The target is an HTH merR-type domain-containing protein.

Target sequence: MVRRGTGMTIKEVSEQLEITQDTLRYYEKVGMIPPVTRTERGIRDYQEEDLEWVKLATCMRNAGLPVKVMIDYLNLYQQGNSTIQARCKLLKEQREKLLEQRKQIEETLERLNYKIARYEVAVETGKLTWDKE

Starting nanobody, numbered sequentially along the chain: QVKLQQSGGGLVQPGGSLRLSCAASESISSSSVLGWYRQAPGNQRELVATINFNGITNYADSVKGRFTISRDNAKNTVYLQMNNLEPGDTAVYYCNLMRLRAFSDPREYWGQGTQVTVSS

Modelled complex:
């Protein structure tokens, strides 16, 4: 077994999670994640806890959540239990935004499915017709 | 495992000052939140002060303006400077180190406690 330090280098994290090294540095600089553990030479040494934060940040960004929301969440979280209610409110607001996005996608899919069904008939009949709702 | 060793308590007159220290056995992670709690006889342990990795502090209302939390990264030590002490500050004081986790409960470490007694 190859022995390493206690965690992963930024290059190893970049390759494993398919995130550029610049993006990983950006996450830390703007406060989307807590400061990453460093070796005594000052080299980033991602521990399990650091990787969890990177994975959360990436997941939320892929879901379209704003950078500011992630920064606000971390700032509240590190203040301890006094901010549990504020953190809950913040997350509920983001859930509502995601639910609205899902609703819009579902509505678009319903309209597309209806059109597809009409074309499936038209392929067989040679005529395209539309029903009213 | 992080071990926290406390010192600096004792007996002091009302209006006096004490400085509590809490030394970590390892380098304090920059992702850690450090804090002081206290417990008087017959009471629950209560928050006194916290300091996060950005240096933002939070204090219980009862100690605001009198107590100051600080950290010295070179010594892996967190401090609580307690000024204008009152008999109501008498308690066992505990330091706390909390490592934040994104998907699970924070990992918490506690010091052994140090007695602070304020009486004439």
């Amino acid at each position: 077994m190859v022995r390493r330090g206690t965690g992963m280098t930024i290059k190893e994290v970049s390759e494993q999670l398919e995130i550029t090294q610049d993006t990983l540095r950006y996450y830390e600089k703007v406060g989307m994640i807590p400061p990453v553990t460093r070796t005594e030479r000052g080299i980033r040494d991602y521990q399990e806890e650091d990787l969890e934060w990177v994975k959360l940040a990436t997941c939320m960004r892929n879901a379209g959540l704003p950078v500011k929301v992630m920064i606000d969440y971390l700032n509240l979280y590190q203040q301890g239990n006094s901010t549990i209610q504020a953190r809950c409110k913040l997350l509920k607001e983001q859930r509502e935004k995601l639910l609205e996005q899902r609703k819009q996608i579902e509505e678009t899919l319903e309209r597309l499915n209806y059109k597809i069904a009409r074309y499936e008939v038209a392929v067989e009949t040679g005529k395209l017709t539309w029903d009213k709702e | 495992q992080v071990k926290l060793q406390q010192s600096g308590g004792g007996l002091v007159q009302p209006g006096g000052s004490l400085r509590l220290s809490c030394a970590a056995s390892e380098s304090i992670s920059s992702s850690s939140v450090l804090g002081w709690y206290r417990q008087a006889p017959g009471n629950q342990r209560e928050l006194v002060a916290t300091i996060n990795f950005n240096g933002i502090t939070n204090y219980a209302d009862s100690v605001k303006g009198r107590f100051t939390i600080s950290r010295d990264n070179a010594k892996n030590t967190v401090y609580l400077q307690m000024n204008n002490l009152e008999p109501g500050d008498t308690a066992v004081y505990y330091c706390n180190l909390m490592r934040l986790r994104a998907f699970s409960d924070p990992r918490e470490y506690w010091g052994q406690g140090t007695q602070v007694t304020v009486s004439s």

All structures and changes in binding described here come from a computational model that judges predicted interfaces, and none is measured.

Round 1 makes two replacements in the binder, F53W and L100I. Phe53, in CDR2, lies against target Pro34, Pro35, Leu74 and Gln78, and Leu100, in CDR3, against target Tyr77 and Gln78. Relative to the starting design, the pair makes the predicted interaction neither stronger nor weaker, so the start remains the incumbent. Trp53 loses target Leu74, Ile100 adds target Pro34 and Trp53, and binder Met98 reaches target Gln78. These gains and losses may cancel.

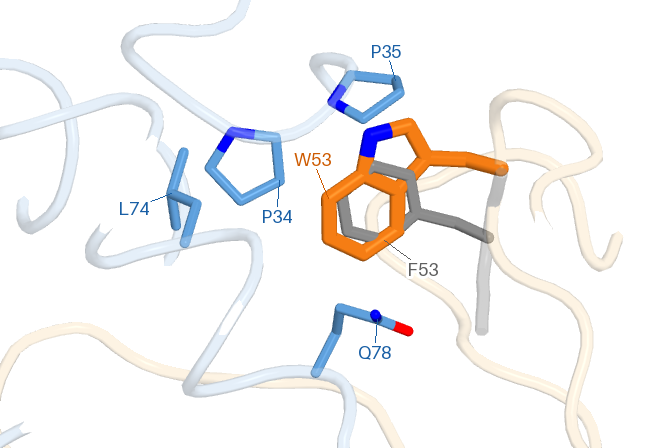
F53W, with the old side chain gray, the new one orange, and target Pro34, Pro35, Leu74 and Gln78 blue. Dashes in these pictures mark polar contacts in a single prediction; a bond that most other predictions lack is treated as absent in the text.

Round 2 combines V33I and P106G. Binder Val33, in CDR1, rests against target Gln78, while Pro106, in CDR3, only grazes target Tyr77. Introduced into the binder, the replacements compromise predicted affinity and are dropped. The model finds no reliable binding arrangement, so there are no new contacts to inspect. Isoleucine could crowd the interface, or glycine could loosen the loop.

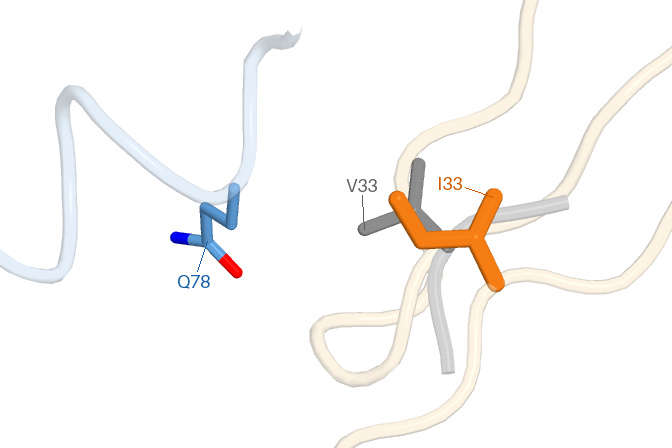
V33I beside target Gln78.

Round 3 tries S31A and V33Y in CDR1, where Ser31 touches target Pro34 and Val33 touches target Gln78. Following these replacements, the binder is expected to bind less tightly, and the incumbent stands. Again the complex cannot be placed with confidence. This round and the previous one both enlarge binder residue 33, which suggests limited room there, although neither isolates it.

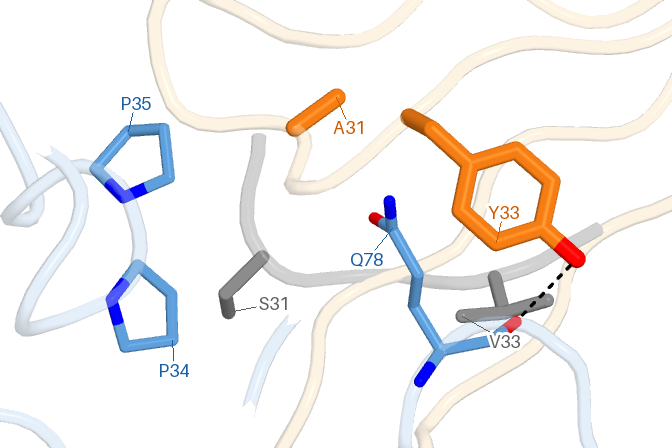
S31A and V33Y with target Pro34, Pro35 and Gln78.

Round 4 introduces S31R and M98R. Binder Ser31 contacts only target Pro34, and Met98, in CDR3, has no steady partner on the target. Relative to the incumbent, the pair makes the modelled interaction stronger, and both are carried forward. Arg31 keeps target Pro34, hydrogen-bonds to Thr37 and forms salt bridges with Glu49 and Asp50. Arg98 hydrogen-bonds to the backbone of target Gln78 and lies against Gly80, while binder Phe53 loses target Leu74. A long, positive side chain reaching an acidic patch is a plausible source of the gain, but either arginine may contribute.

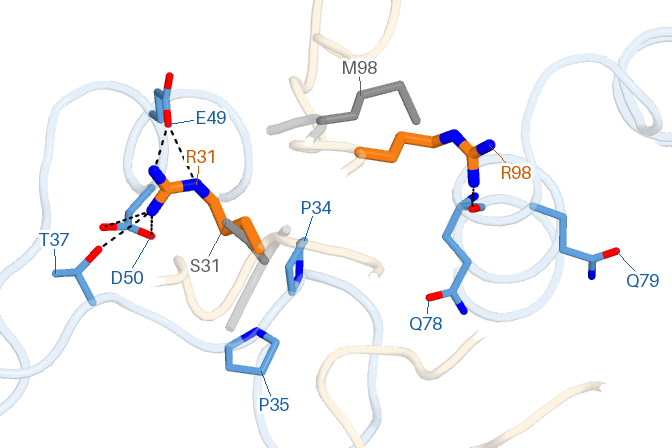
S31R and M98R among target Pro34, Pro35, Thr37, Glu49, Asp50, Gln78 and Gln79.

Round 5 tests N54E in CDR2, where Asn54 just brushes target Pro35. Introduced alone, it conserves computed affinity and is not retained. Glu54 finds no stable contact with the target, which probably leaves its charge with little to do.

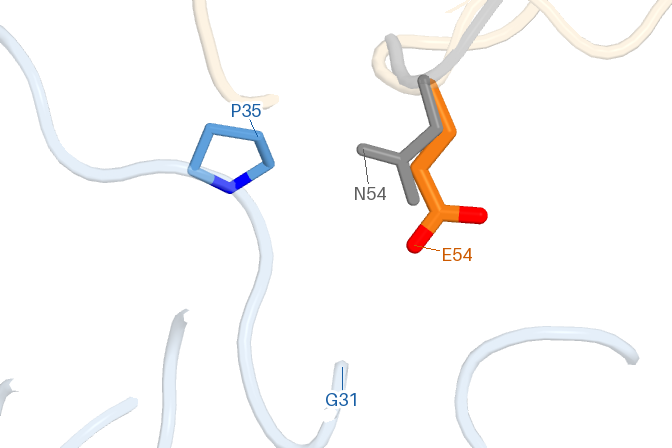
N54E near target Gly31 and Pro35.

Round 6 pairs F53Y with R98Y. Binder Phe53 touches target Pro34, Pro35 and Gln78, and Arg98 engages the target's Gln78 backbone and Gly80. With both replacements, the binder is predicted to bind about as tightly as the incumbent, which stays. Tyr53 keeps the prolines and hydrogen-bonds to target Gln78. Tyr98 gives up the backbone bond but sits against target Tyr77 and Gly80, and binder Ser104 loses its backbone hydrogen bond to that tyrosine. This looks like an even trade.

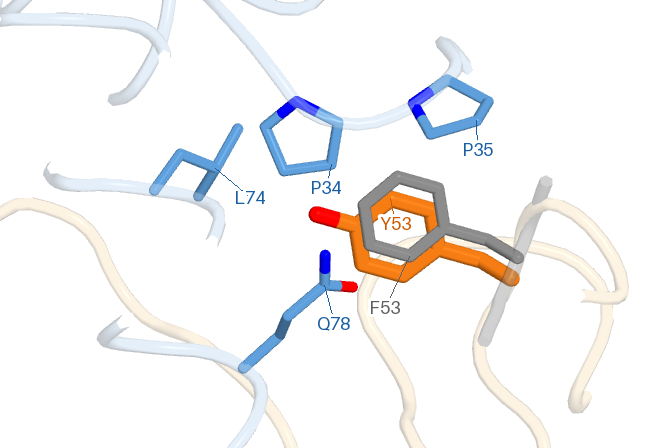
F53Y with target Pro34, Pro35, Leu74 and Gln78.

Round 7 makes A102K in CDR3. Binder Ala102 nestles against Glu52, Trp53 and Leu56 on a target helix. Compared with the incumbent, the replacement makes the predicted interaction far weaker and is discarded. No dependable pose emerges. Lysine might seem a match for the nearby glutamate, but a site that fits a methyl group probably cannot take a long, charged chain.

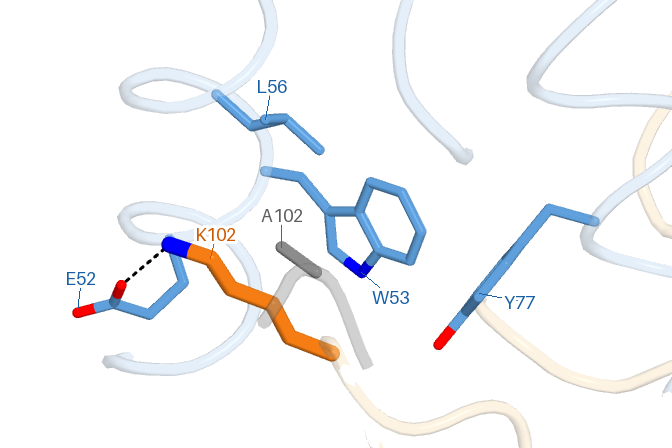
A102K with target Glu52, Trp53, Leu56 and Tyr77.

Round 8 tries T57A, at a CDR2 threonine that makes no steady contact with the target. Introduced into the binder, it improves predicted affinity and joins the incumbent. Ala57 has no steady contact either, but binder Phe53 regains target Leu74 and adds a backbone hydrogen bond to target Gln78. The effect seems indirect, perhaps a change in how CDR2 settles, and the contacts do not show how it arises.

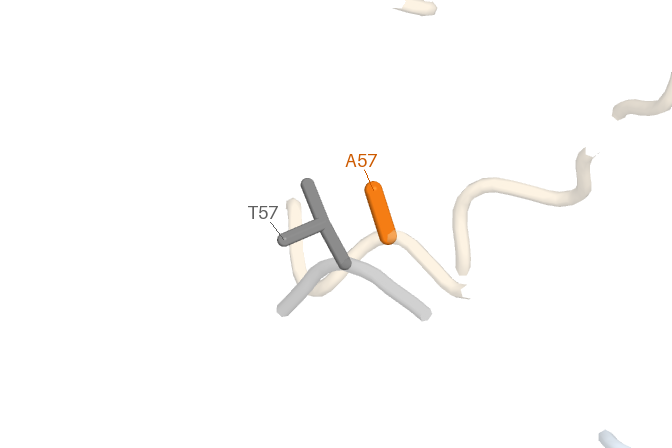
T57A, with no target residue near enough to draw.

Round 9 combines S30P and L100R. Binder Ser30, in CDR1, hydrogen-bonds to target Thr37. Binder Leu100 leans on target Tyr77 and Gln78 and makes a backbone hydrogen bond to Trp53. Following the replacements, the binder is expected to bind far less tightly, so neither is kept. The model cannot settle on a pose. Proline may distort CDR1, or arginine may bring charge to a spot suited to a hydrocarbon, and this round cannot separate the two.

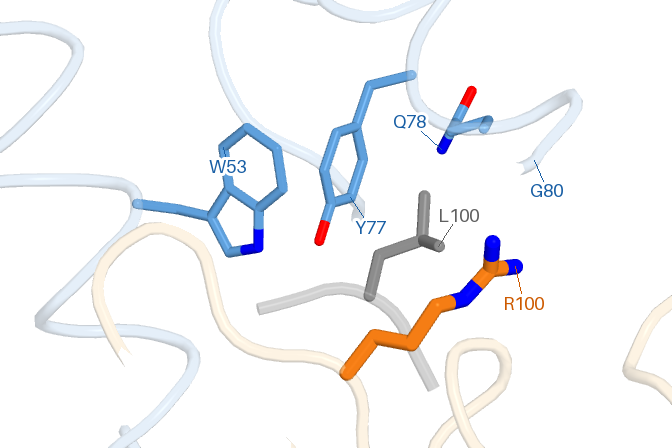
L100R with target Trp53, Tyr77, Gln78 and Gly80.

Round 10 makes R31S and A102P. Binder Arg31 reaches target Pro34, Thr37, Glu49 and Asp50, and Ala102 meets target Glu52, Trp53 and Leu56. Relative to the incumbent, the pair weakens the computed interaction and is set aside. Ser31 retains only target Pro34, and Pro102 loses target Leu56. Elsewhere, binder Phe103 parts from target Glu52 and binder Ser104 from target Tyr77, though binder Arg107 gains a salt bridge to target Glu48. Losing the polar network of Arg31 is a likely cost, but the proline may also disturb CDR3.

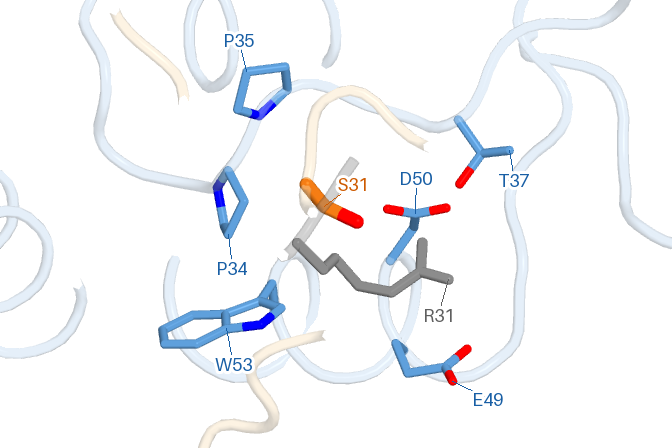
R31S with target Pro34, Pro35, Thr37, Glu49, Asp50 and Trp53.

Round 11 replaces neighbors in CDR1 with S29R and S30A. Ser29 makes glancing contact with target Pro35, and Ser30 hydrogen-bonds to target Thr37. Together they leave modelled affinity essentially conserved, and the incumbent is unchanged. Arg29 lies against target Arg38, bringing like charges close, and Ala30 touches target Thr37 without the hydrogen bond. Binder Arg31 gains a backbone-to-backbone bond with target Pro35, and binder Leu100 settles against target Trp53, which may offset those costs.

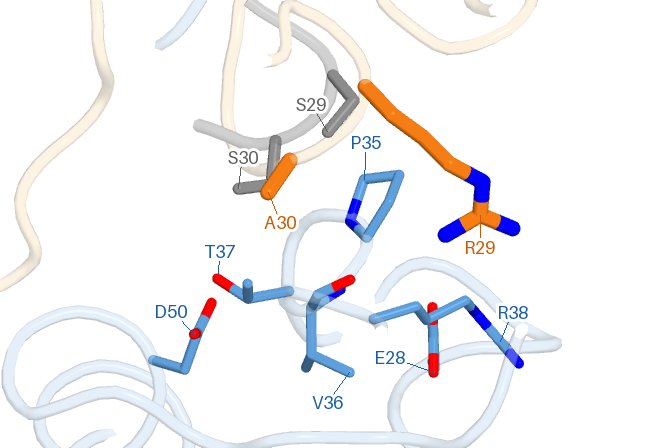
S29R and S30A with target Glu28, Pro35, Val36, Thr37, Arg38 and Asp50.

Round 12 tests L100P. Binder Leu100 contacts target Tyr77 and Gln78, and its backbone hydrogen-bonds to target Trp53. After this replacement, the binder is predicted to bind far less tightly, and leucine stays. There is no trustworthy structure to read. Proline restricts the backbone, lacks an amide hydrogen and has less reach than leucine, so it could upset both the loop's shape and its fit.

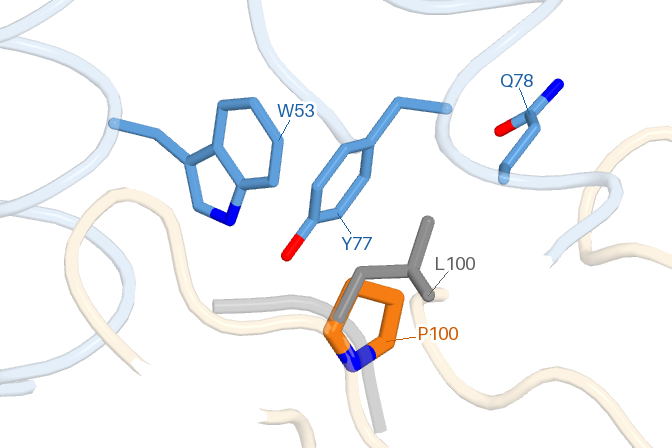
L100P with target Trp53, Tyr77 and Gln78.

Round 13 makes R31V. Binder Arg31 touches target Pro34, hydrogen-bonds to Thr37 and pairs with Glu49 and Asp50. Against the incumbent, the replacement makes the predicted interaction far weaker and is rejected. Val31 holds no steady target contact. The binder also loses the backbone bonds from Phe53 to target Gln78 and from Ser104 to target Tyr77, and Ala102 leaves target Leu56. This single replacement supports the importance of Arg31: valine lacks its reach and charge, and its branching may suit the loop less well than serine does.

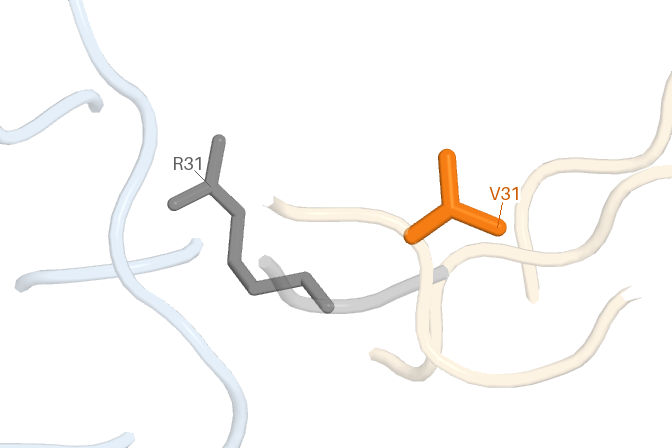
R31V, with the old binder laid onto the new pose and no target residue near enough to draw.

Round 14 tries F103Y in CDR3, where Phe103 lies along target Glu52 and Leu56. Introduced into the binder, it conserves predicted affinity and is not carried forward. Tyr103 keeps those contacts and adds a hydrogen bond to the backbone of target Leu56. That bond may only repay the cost of taking the hydroxyl out of water.

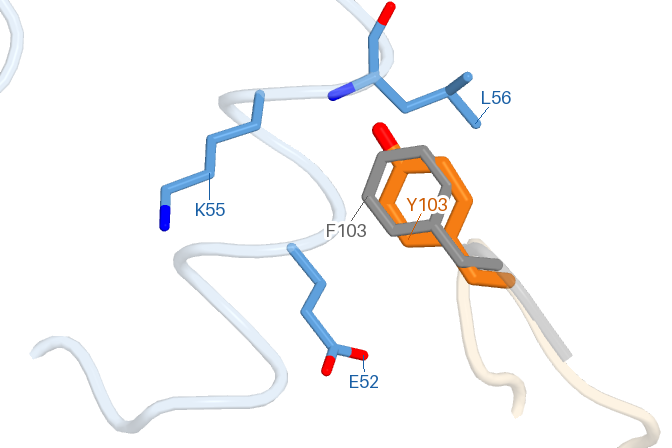
F103Y with target Glu52, Lys55 and Leu56.

Round 15 combines N52T and N54E in CDR2. Asn52 touches target Gln78, while Asn54 has no steady target contact. Following both replacements, the binder is expected to bind more tightly and becomes the incumbent. Thr52 stays against target Gln78, and Glu54 now accepts a hydrogen bond from that glutamine. N54E made no clear difference in round 5, so Thr52, the intervening T57A or both may help position the glutamate. Thr52 could also contribute on its own.

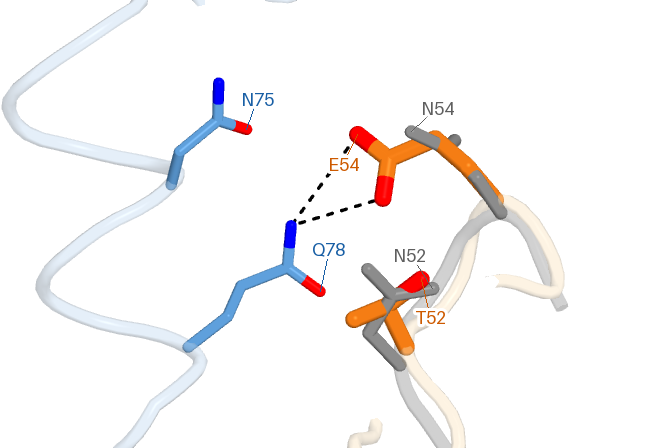
N52T and N54E with target Asn75 and Gln78.

Round 16 tests F53Y alone. Binder Phe53 spans target Pro34, Pro35, Leu74 and Gln78, with a backbone hydrogen bond to the glutamine. Relative to the incumbent, the replacement makes the modelled interaction far weaker, and phenylalanine stays. Tyr53 has no stable target contact, and binder Thr52 and Glu54 both lose target Gln78. Binder Ser30 shifts its hydrogen bonding to the backbones of target Pro35 and Thr37. Tyrosine was tolerated alongside R98Y in round 6, so the penalty seems to depend on context: the present CDR2 may fit too closely to admit a hydroxyl.

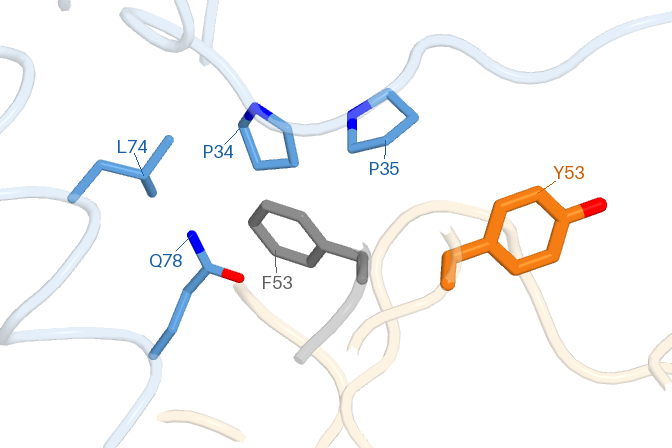
F53Y beside target Pro34, Pro35, Leu74 and Gln78.

Round 17 pairs S30P with F53Y. Binder Ser30 touches target Val36 and hydrogen-bonds to Thr37, and binder Phe53 links the target's prolines with Leu74 and Gln78. Introduced together, they severely compromise computed affinity, and neither is kept. Pro30 lies against target Pro35, Val36 and Thr37 without the hydrogen bond, while Tyr53 only skims target Pro35. Binder Thr52 and Glu54 again lose target Gln78, and binder Leu100 loses its bond to target Trp53. Added contact from binder Arg31 to target Asp50 and from Glu54 to target Pro35 apparently cannot compensate.

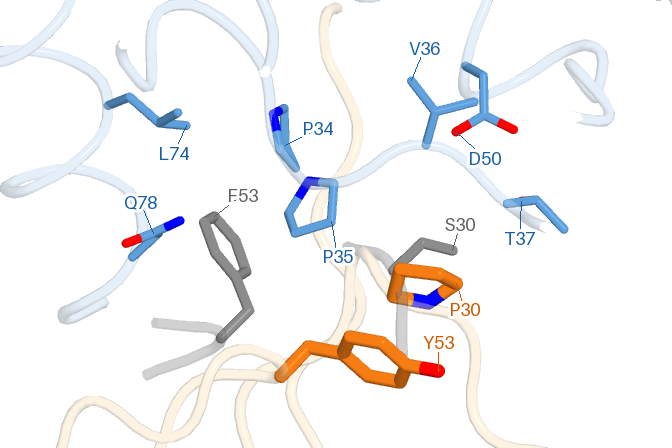
S30P and F53Y with target Pro34, Pro35, Val36, Thr37, Asp50, Leu74 and Gln78.

Round 18 makes S30P alone, replacing the serine that meets target Val36 and Thr37. Following it, the binder is predicted to bind far less tightly, and the incumbent holds. Pro30 again contacts target Pro35, Val36 and Thr37, and binder Arg31 presses against target Asp50. However, binder Phe53 loses target Pro34, Leu74 and its backbone bond to Gln78. Alanine also removed the serine's hydrogen bond in round 11 without a net penalty, so proline's constraint on the backbone is the likelier cause.

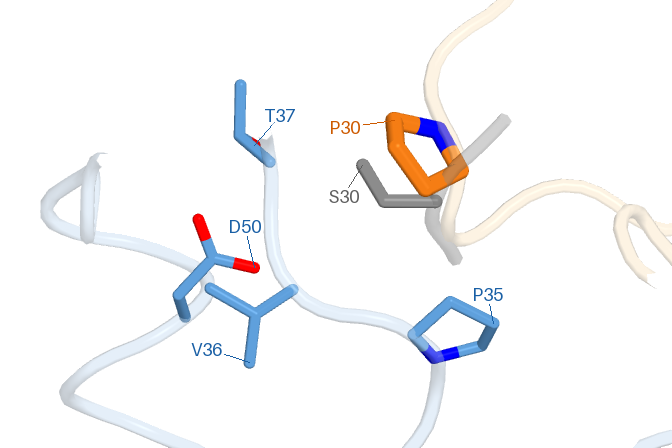
S30P with target Pro35, Val36, Thr37 and Asp50.

The best design overall is the incumbent from round 15, carrying S31R, N52T, N54E, T57A and M98R. It is predicted to bind far better than the start, with moderate confidence in the modelled interface.

Final sequence: QVKLQQSGGGLVQPGGSLRLSCAASESISSRSVLGWYRQAPGNQRELVATITFEGIANYADSVKGRFTISRDNAKNTVYLQMNNLEPGDTAVYYCNLRRLRAFSDPREYWGQGTQVTVSS

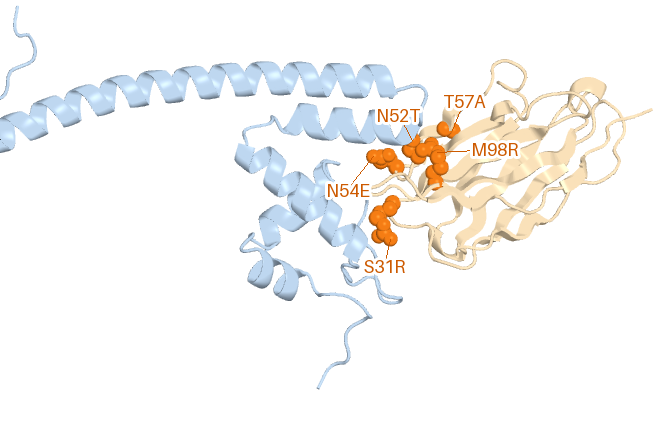
The whole final complex, with the target pale blue, the binder pale orange and side chains that differ from the start as orange spheres.

The predictions favor a binder that engages the target's loop from Pro34 to Thr37, its helical surface from Glu49 to Leu56, and the region around Tyr77 and Gln78. Binder position 31 wants a long, positive side chain, with arginine reaching target Thr37, Glu49 and Asp50, while binder Arg99 and Arg107 also pair with Glu49. Target Gln78 is best surrounded by close-fitting side chains and hydrogen-bond partners, here binder Val33, Thr52, Phe53, Glu54, Arg98 and Leu100. Phenylalanine at 53 also covers the target's prolines and Leu74, apparently helped indirectly by alanine at 57. In CDR3, the models favor an aliphatic residue at 100, a small one at 102 and an aromatic ring at 103, where phenylalanine and tyrosine serve about equally.

In the binder, the predictions argue against proline at 30 or 100, valine at 31, lysine at 102, and tyrosine at 53 in the final CDR2 setting. Larger residues at 33, arginine at 100 and proline at 102 are also best avoided, though the evidence against them comes only from paired replacements.